Student: A loop phenylalanine sits in the binding site of this target, the molybdopterin synthase sulfur carrier subunit from Exiguobacterium. Its sequence is: MIEVLCFAHVAEELAVRSYTVSAPQTIAALRADLADRGVSGAERLMFAVNERYEMDDYMIEDGDTVAVIPMVSGG

The starting minibinder is: SEEEREIRKSIRVVLRIAVRVYSKGNPEQKAQFKEFLYENAKTEENEALRAIVDELIEHADDDEAFIELAEEKLKEQ

Folding the sequences together gives this model.
Amino acid sequence: MIEVLCFAHVAEELAVRSYTVSAPQTIAALRADLADRGVSGAERLMFAVNERYEMDDYMIEDGDTVAVIPMVSGG
Amino acid sequence: SEEEREIRKSIRVVLRIAVRVYSKGNPEQKAQFKEFLYENAKTEENEALRAIVDELIEHADDDEAFIELAEEKLKEQ
Repeated sequence: MIEVLCFAHVAEELAVRSYTVSAPQTIAALRADLADRGVSGAERLMFAVNERYEMDDYMIEDGDTVAVIPMVSGG
Repeated sequence: SEEEREIRKSIRVVLRIAVRVYSKGNPEQKAQFKEFLYENAKTEENEALRAIVDELIEHADDDEAFIELAEEKLKEQ
């Protein structure tokens, strides 16, 4: 299982601070899943896997912790 | 309680990212993390997590002080 930690508006919109999802999956897949769950601005999310920023093609493995880091940007 | 455990985990993760980004990250990653801190300061309802975020923001422009604060807070968790 992958643990997903939520902050700021992501935590508010999902009404949880964390949840779990099946491993493995890419960050791109997790971004899409967050959008499907109702998170606004999913395209502006950054992801830290085990405290390291990773890009959309990164494969998240079983036992990983992912911090969903919303960015404040004009566009 | 479950919420307290979640908050402590969230605090530890934020602090560990802070240390890594400020000590090993590039300028873009530092800038992105600062924006994350500002977002959390505006939206976070939990007092303990918000307090950590506010303290980190106070030192966001002093790398040595920021890292030292984050590491000290990690020892307290």

Tutor: That is target F7, which two binder helices meet. The structures and binding effects here are plausible, but all are computed rather than measured.

Student: What does S10→Q do in the binder's first helix?

Tutor: The calculation favors it, and it is kept. Serine rests against target F7. Glutamine's longer amide side chain also reaches target R17, hydrogen-bonding to it and to the backbone of C6 and R17, which probably explains the gain.

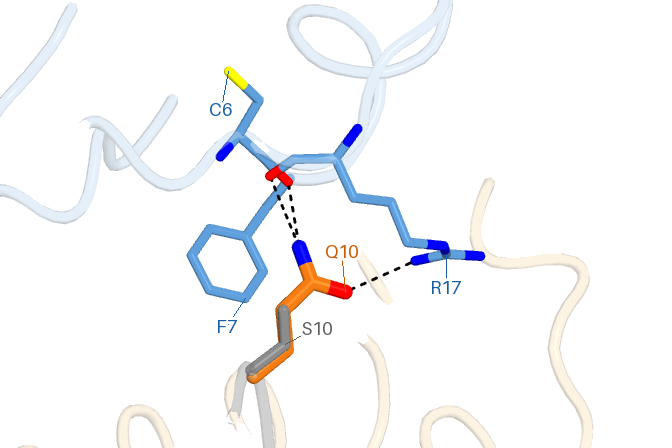
S10→Q, with the old side chain gray, the new one orange, and target C6, F7 and R17 blue. Only one of the repeated predictions is pictured each time, with dashes for its possible hydrogen bonds; the text counts only contacts that most of the models share.

Student: And Q32→N, E39→A and E44→F together?

Tutor: They are strongly disfavored. Position 32 keeps its partners, alanine loses target A8, and loop residue 44 trades a salt bridge with target R17 for contact with F7. Binder Q10 also loses a hydrogen bond to that arginine, so a looser hold there may contribute.

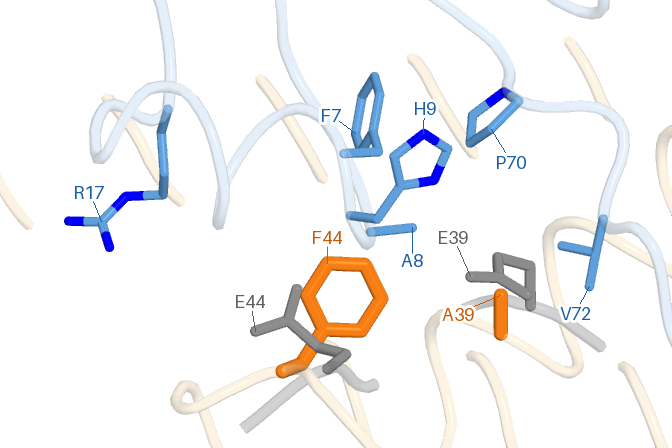
E39→A and E44→F near target F7, A8, R17 and V72.

Student: What about E35→Y, N40→K and T43→I in the second helix?

Tutor: This candidate is far less likely to bind, by the model, and has no reliable placement. The original residues only graze the target, so their contacts don't explain why.

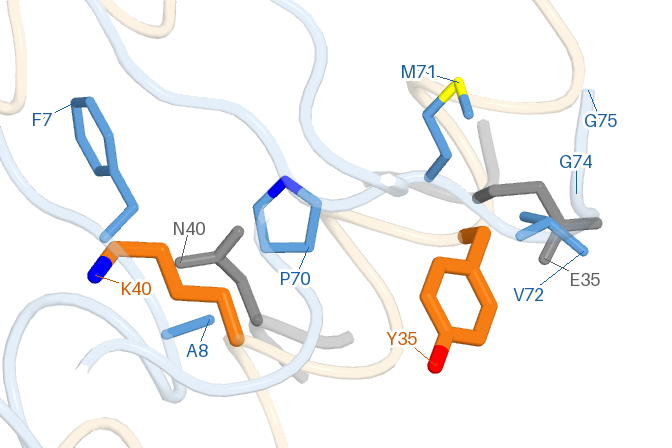
E35→Y and N40→K near target F7, A8 and V72.

Student: How do V13→R, E35→N and F36→Y fare?

Tutor: They are predicted to be very damaging, leaving the binding geometry uncertain. Binder V13 normally meets target L5, and binder F36 meets target F7, I69 and P70. Adding a charge and a hydroxyl may suit these nonpolar surfaces poorly.

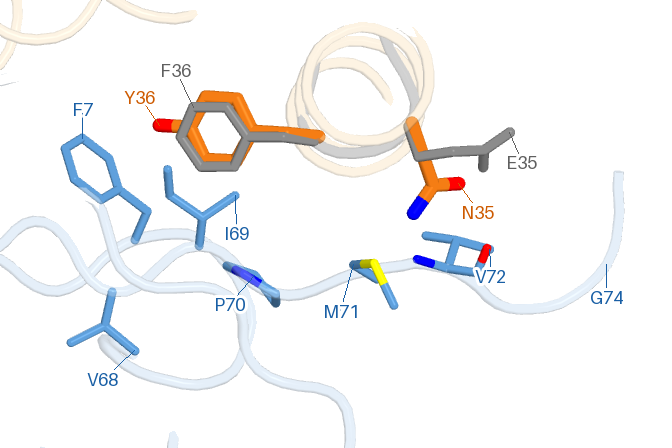
F36→Y and E35→N overlaid on the earlier pose, near target F7, I69 and V72.

Student: Suppose we take K9→R, Q10→W and E39→M?

Tutor: The calculation strongly disfavors them and finds no convincing complex. Tryptophan cannot reproduce the amide hydrogen bonds of binder Q10, though the other substitutions could disturb contacts with target E3, A8 and V72.

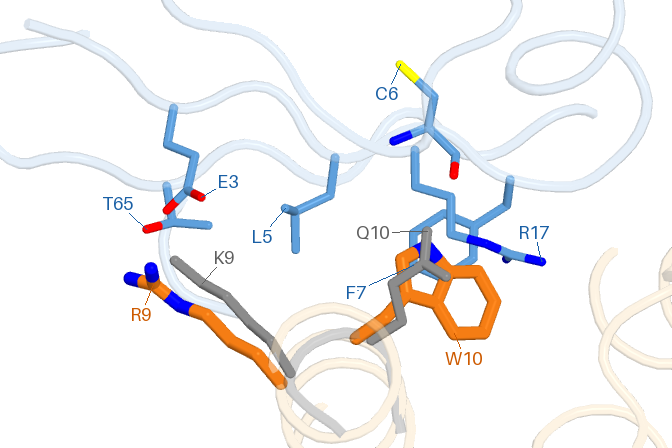
Q10→W and K9→R overlaid on the earlier pose, near target E3, F7 and R17.

Student: And K9→R with R20→Q and T43→R?

Tutor: That candidate is disfavored. Binder R9 keeps the salt bridge to target E3 and adds a hydrogen bond to T65. Binder Q20 removes a like charge beside target R52, and binder R43 pairs with target E12. These contacts look helpful and leave the result unexplained.

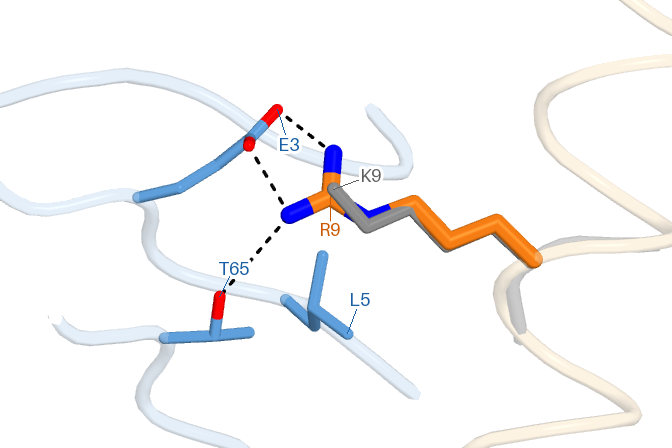
K9→R beside target E3, L5 and T65.

Student: What happens with Q10→T alone?

Tutor: Binding becomes far less likely, by the model, with no dependable pose. Threonine is polar but short and branched, probably unable to span glutamine's reach to target C6 and R17.

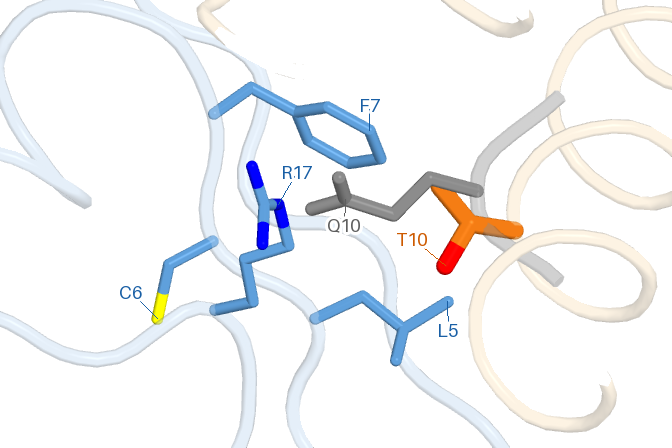
Q10→T beside target C6, F7 and R17.

Student: And I17→V in the first helix?

Tutor: It is predicted to be damaging. Isoleucine touches target A48 and E51, while valine, one carbon smaller, reaches only E51. That carbon seems to fill useful space.

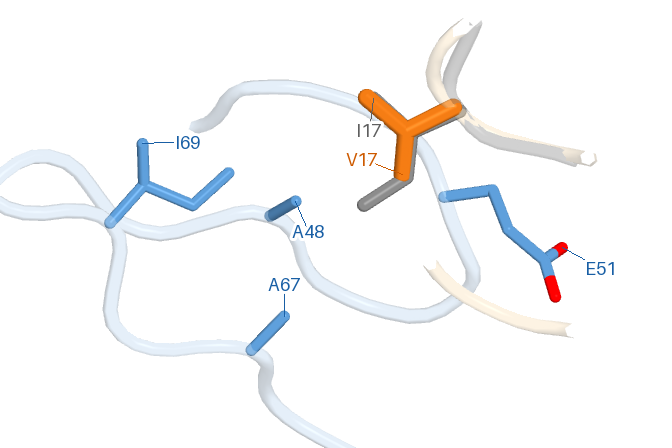
I17→V beside target A48 and E51.

Student: How about E6→W?

Tutor: The calculation strongly disfavors it. Glutamate lies against target R17 and hydrogen-bonds to S18. Tryptophan instead lies against target E3, L5 and S18, apparently a poor exchange despite its larger surface.

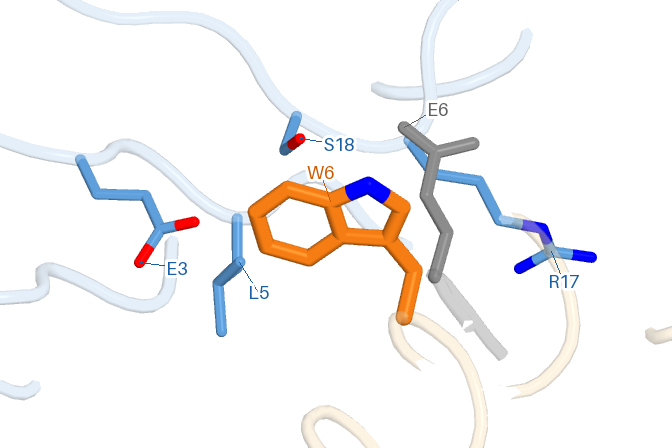
E6→W among target E3, L5, R17 and S18.

Student: What of F33→Y, F36→R and E39→A?

Tutor: They are predicted to be severely damaging, and no clear arrangement emerges. Binder F33 hardly meets the target, whereas F36 occupies the hydrophobic patch of target F7, I69 and P70. A charge there is a plausible cause, though it isn't isolated.

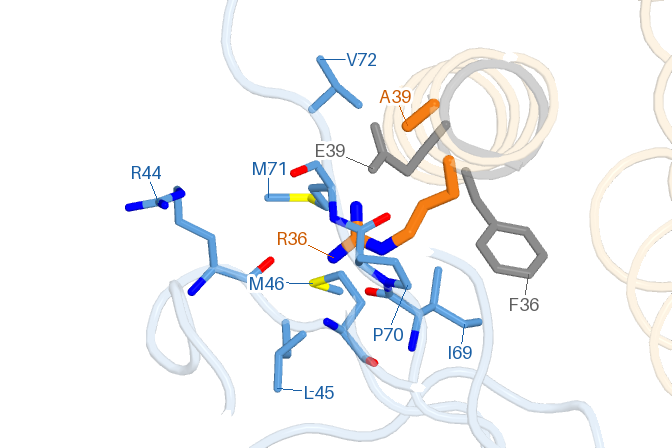
F36→R and E39→A overlaid on the earlier pose, near target I69, P70 and V72.

Student: And R16→E, I17→N and R20→N?

Tutor: This candidate is much less likely to bind, by the model, which cannot place it reliably. The original residues cover target A48, E51 and R52. Glutamate might repel target E51, and asparagine would put a polar group where isoleucine fits.

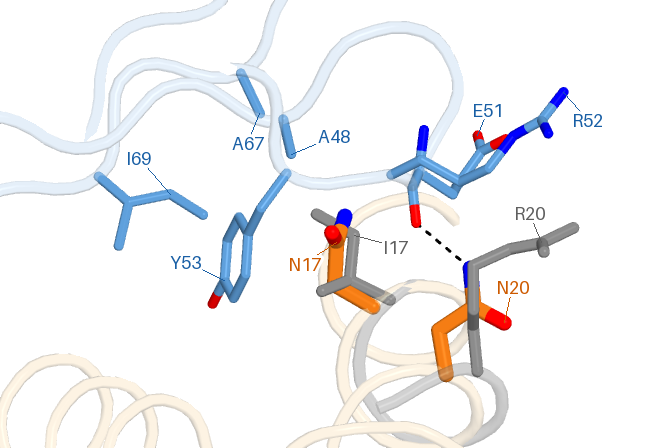
I17→N and R20→N near target A48, E51 and R52.

Student: What do E6→R, I7→V and V19→I do?

Tutor: They are predicted to be advantageous, and all join the best design so far. Positions 6 and 7 still touch target R17, and binder R6 adds a hydrogen bond to the backbone of target S18. Binder E3 gains a salt bridge with target R17, while binder Q10 loses its bond to that residue's backbone. Position 19 makes no lasting contact either way. No single substitution can take the credit.

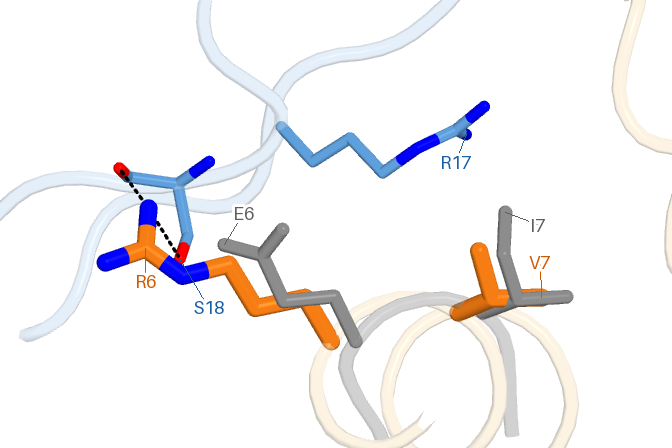
E6→R and I7→V beside target R17 and S18.

Student: From there, what about K9→R, R20→L and F36→I?

Tutor: They are heavily disfavored, with no trustworthy pose. Leucine cannot supply binder R20's hydrogen bond to the backbone of target E51, and isoleucine may cover target F7, I69 and P70 less well than an aromatic ring.

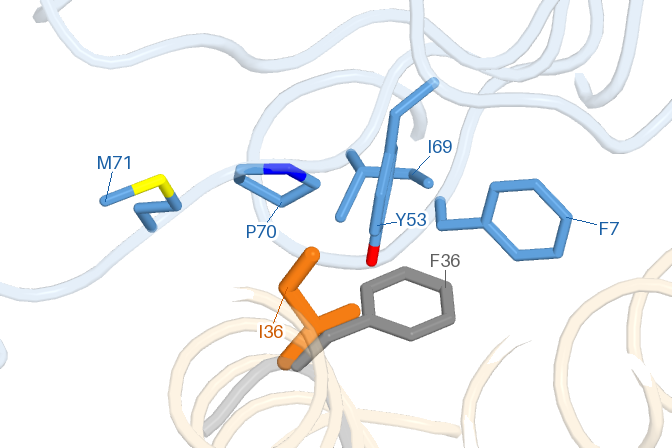
F36→I overlaid on the earlier pose, near target F7, I69 and P70.

Student: And V7→A?

Tutor: The model makes binding far less likely. Alanine loses valine's contact with target R17, and binder R6 and K9 lose contacts too, despite gains elsewhere at target F7 and A8. Valine's bulk may help seat this end of the helix.

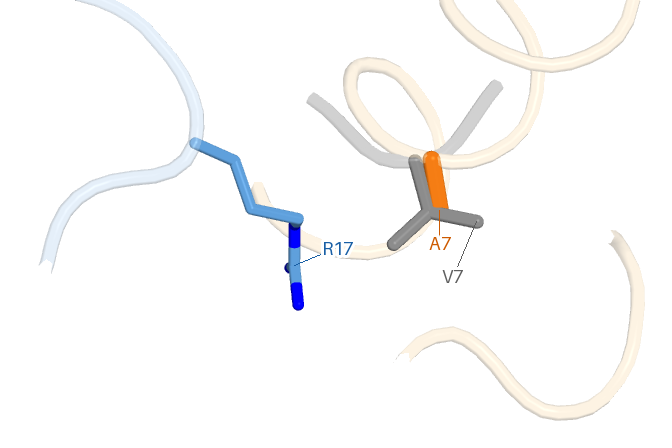
V7→A beside target R17.

Student: How do Q10→M, V13→I and E35→Q compare?

Tutor: The calculation strongly disfavors them. Methionine touches target L5 and F7 but lacks glutamine's hydrogen bonds, residue 13 moves from target L5 to E51 and A67, and residue 35 settles against target V72. The whole binder shifts, and new salt bridges to target E51 apparently don't compensate for the losses around R17.

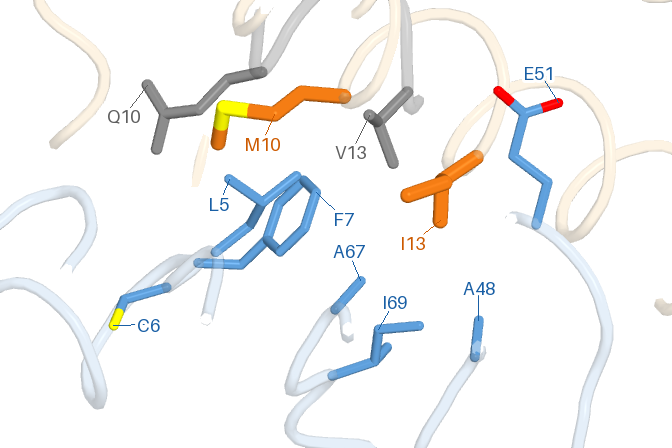
Q10→M and V13→I near target L5, F7, E51 and A67.

Student: What about N40→V in the second helix?

Tutor: It is favored and carried forward. Asparagine only brushes target F7 and A8, whereas valine sits against F7. A small nonpolar side chain probably suits that ring better than an amide does here.

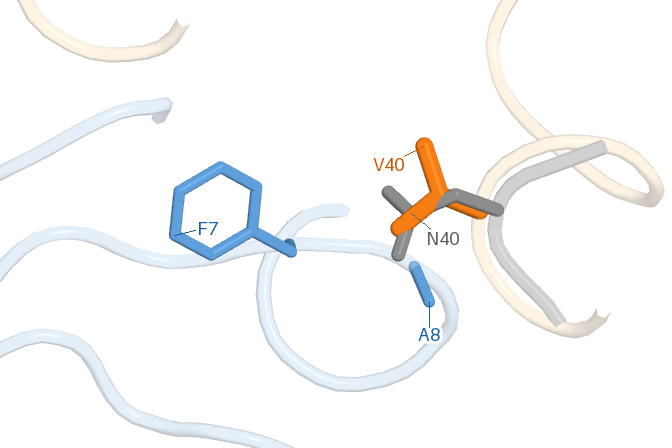
N40→V beside target F7 and A8.

Student: And Q29→L on the same helix?

Tutor: This candidate is more likely to bind, by the model, and becomes the best design so far. Both residues contact target Y53, but leucine may give its ring a better hydrophobic partner.

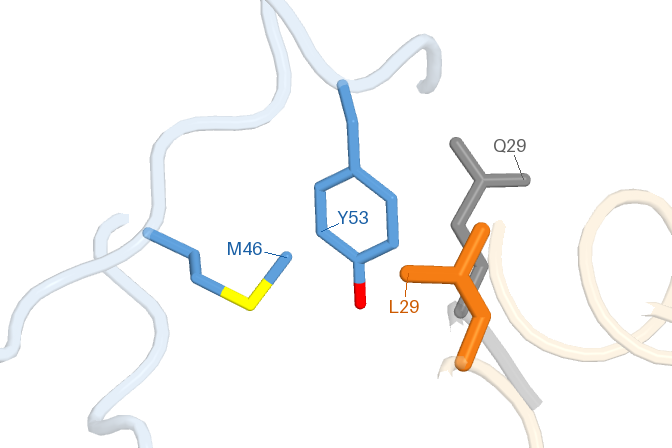
Q29→L near target M46 and Y53.

Student: What does E35→S change?

Tutor: It is predicted to be tolerated, with essentially no change, so glutamate stays. Either residue touches target V72, suggesting that neither length nor charge is essential here.

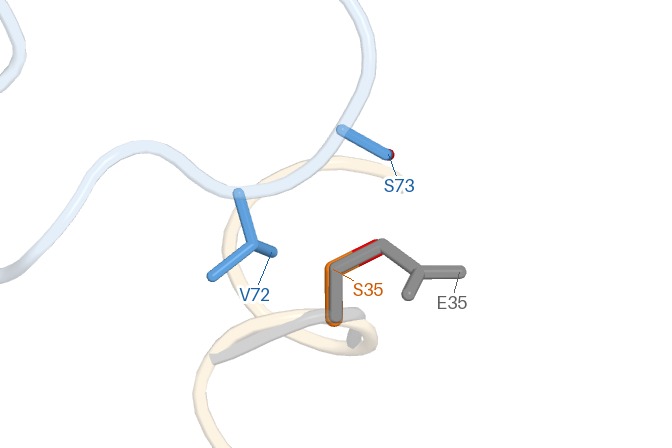
E35→S beside target V72 and S73.

Student: Which design is best overall?

Tutor: The one carrying E6→R, I7→V, S10→Q, V19→I, Q29→L and N40→V. It has a confidently predicted interface and is strongly favored over the start: SEEERRVRKQIRVVLRIAIRVYSKGNPELKAQFKEFLYEVAKTEENEALRAIVDELIEHADDDEAFIELAEEKLKEQ

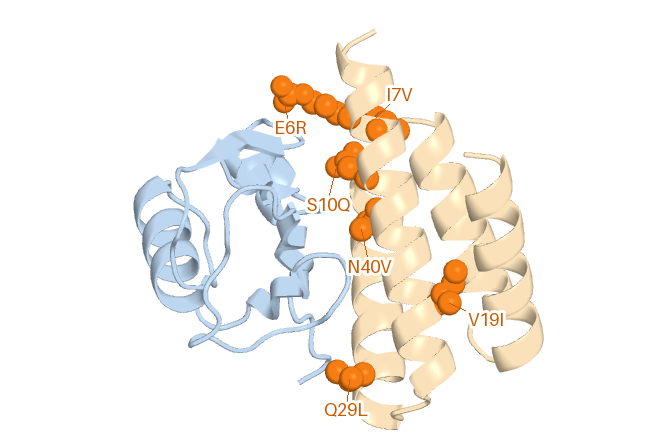
The final complex, with the target pale blue, the binder pale orange and the substituted side chains as orange spheres.

Student: So what does this target want from a binder?

Tutor: The predictions favor a polar network around target C6, R17 and S18, built from binder Q10, R6, E3 and E44, with at least valine's bulk at position 7. They also favor nonpolar partners for the target's rings and nearby surfaces: binder F36 and V40 at target F7, binder L29 at target Y53, and binder I17 at target A48. Binder position 35 tolerates serine.

They disfavor trimming binder V7 or I17, threonine at 10 and tryptophan at 6. Replacing binder F36 or V13 also looks risky, though that evidence comes only from combined substitutions. Extra salt bridges alone don't ensure better predicted binding.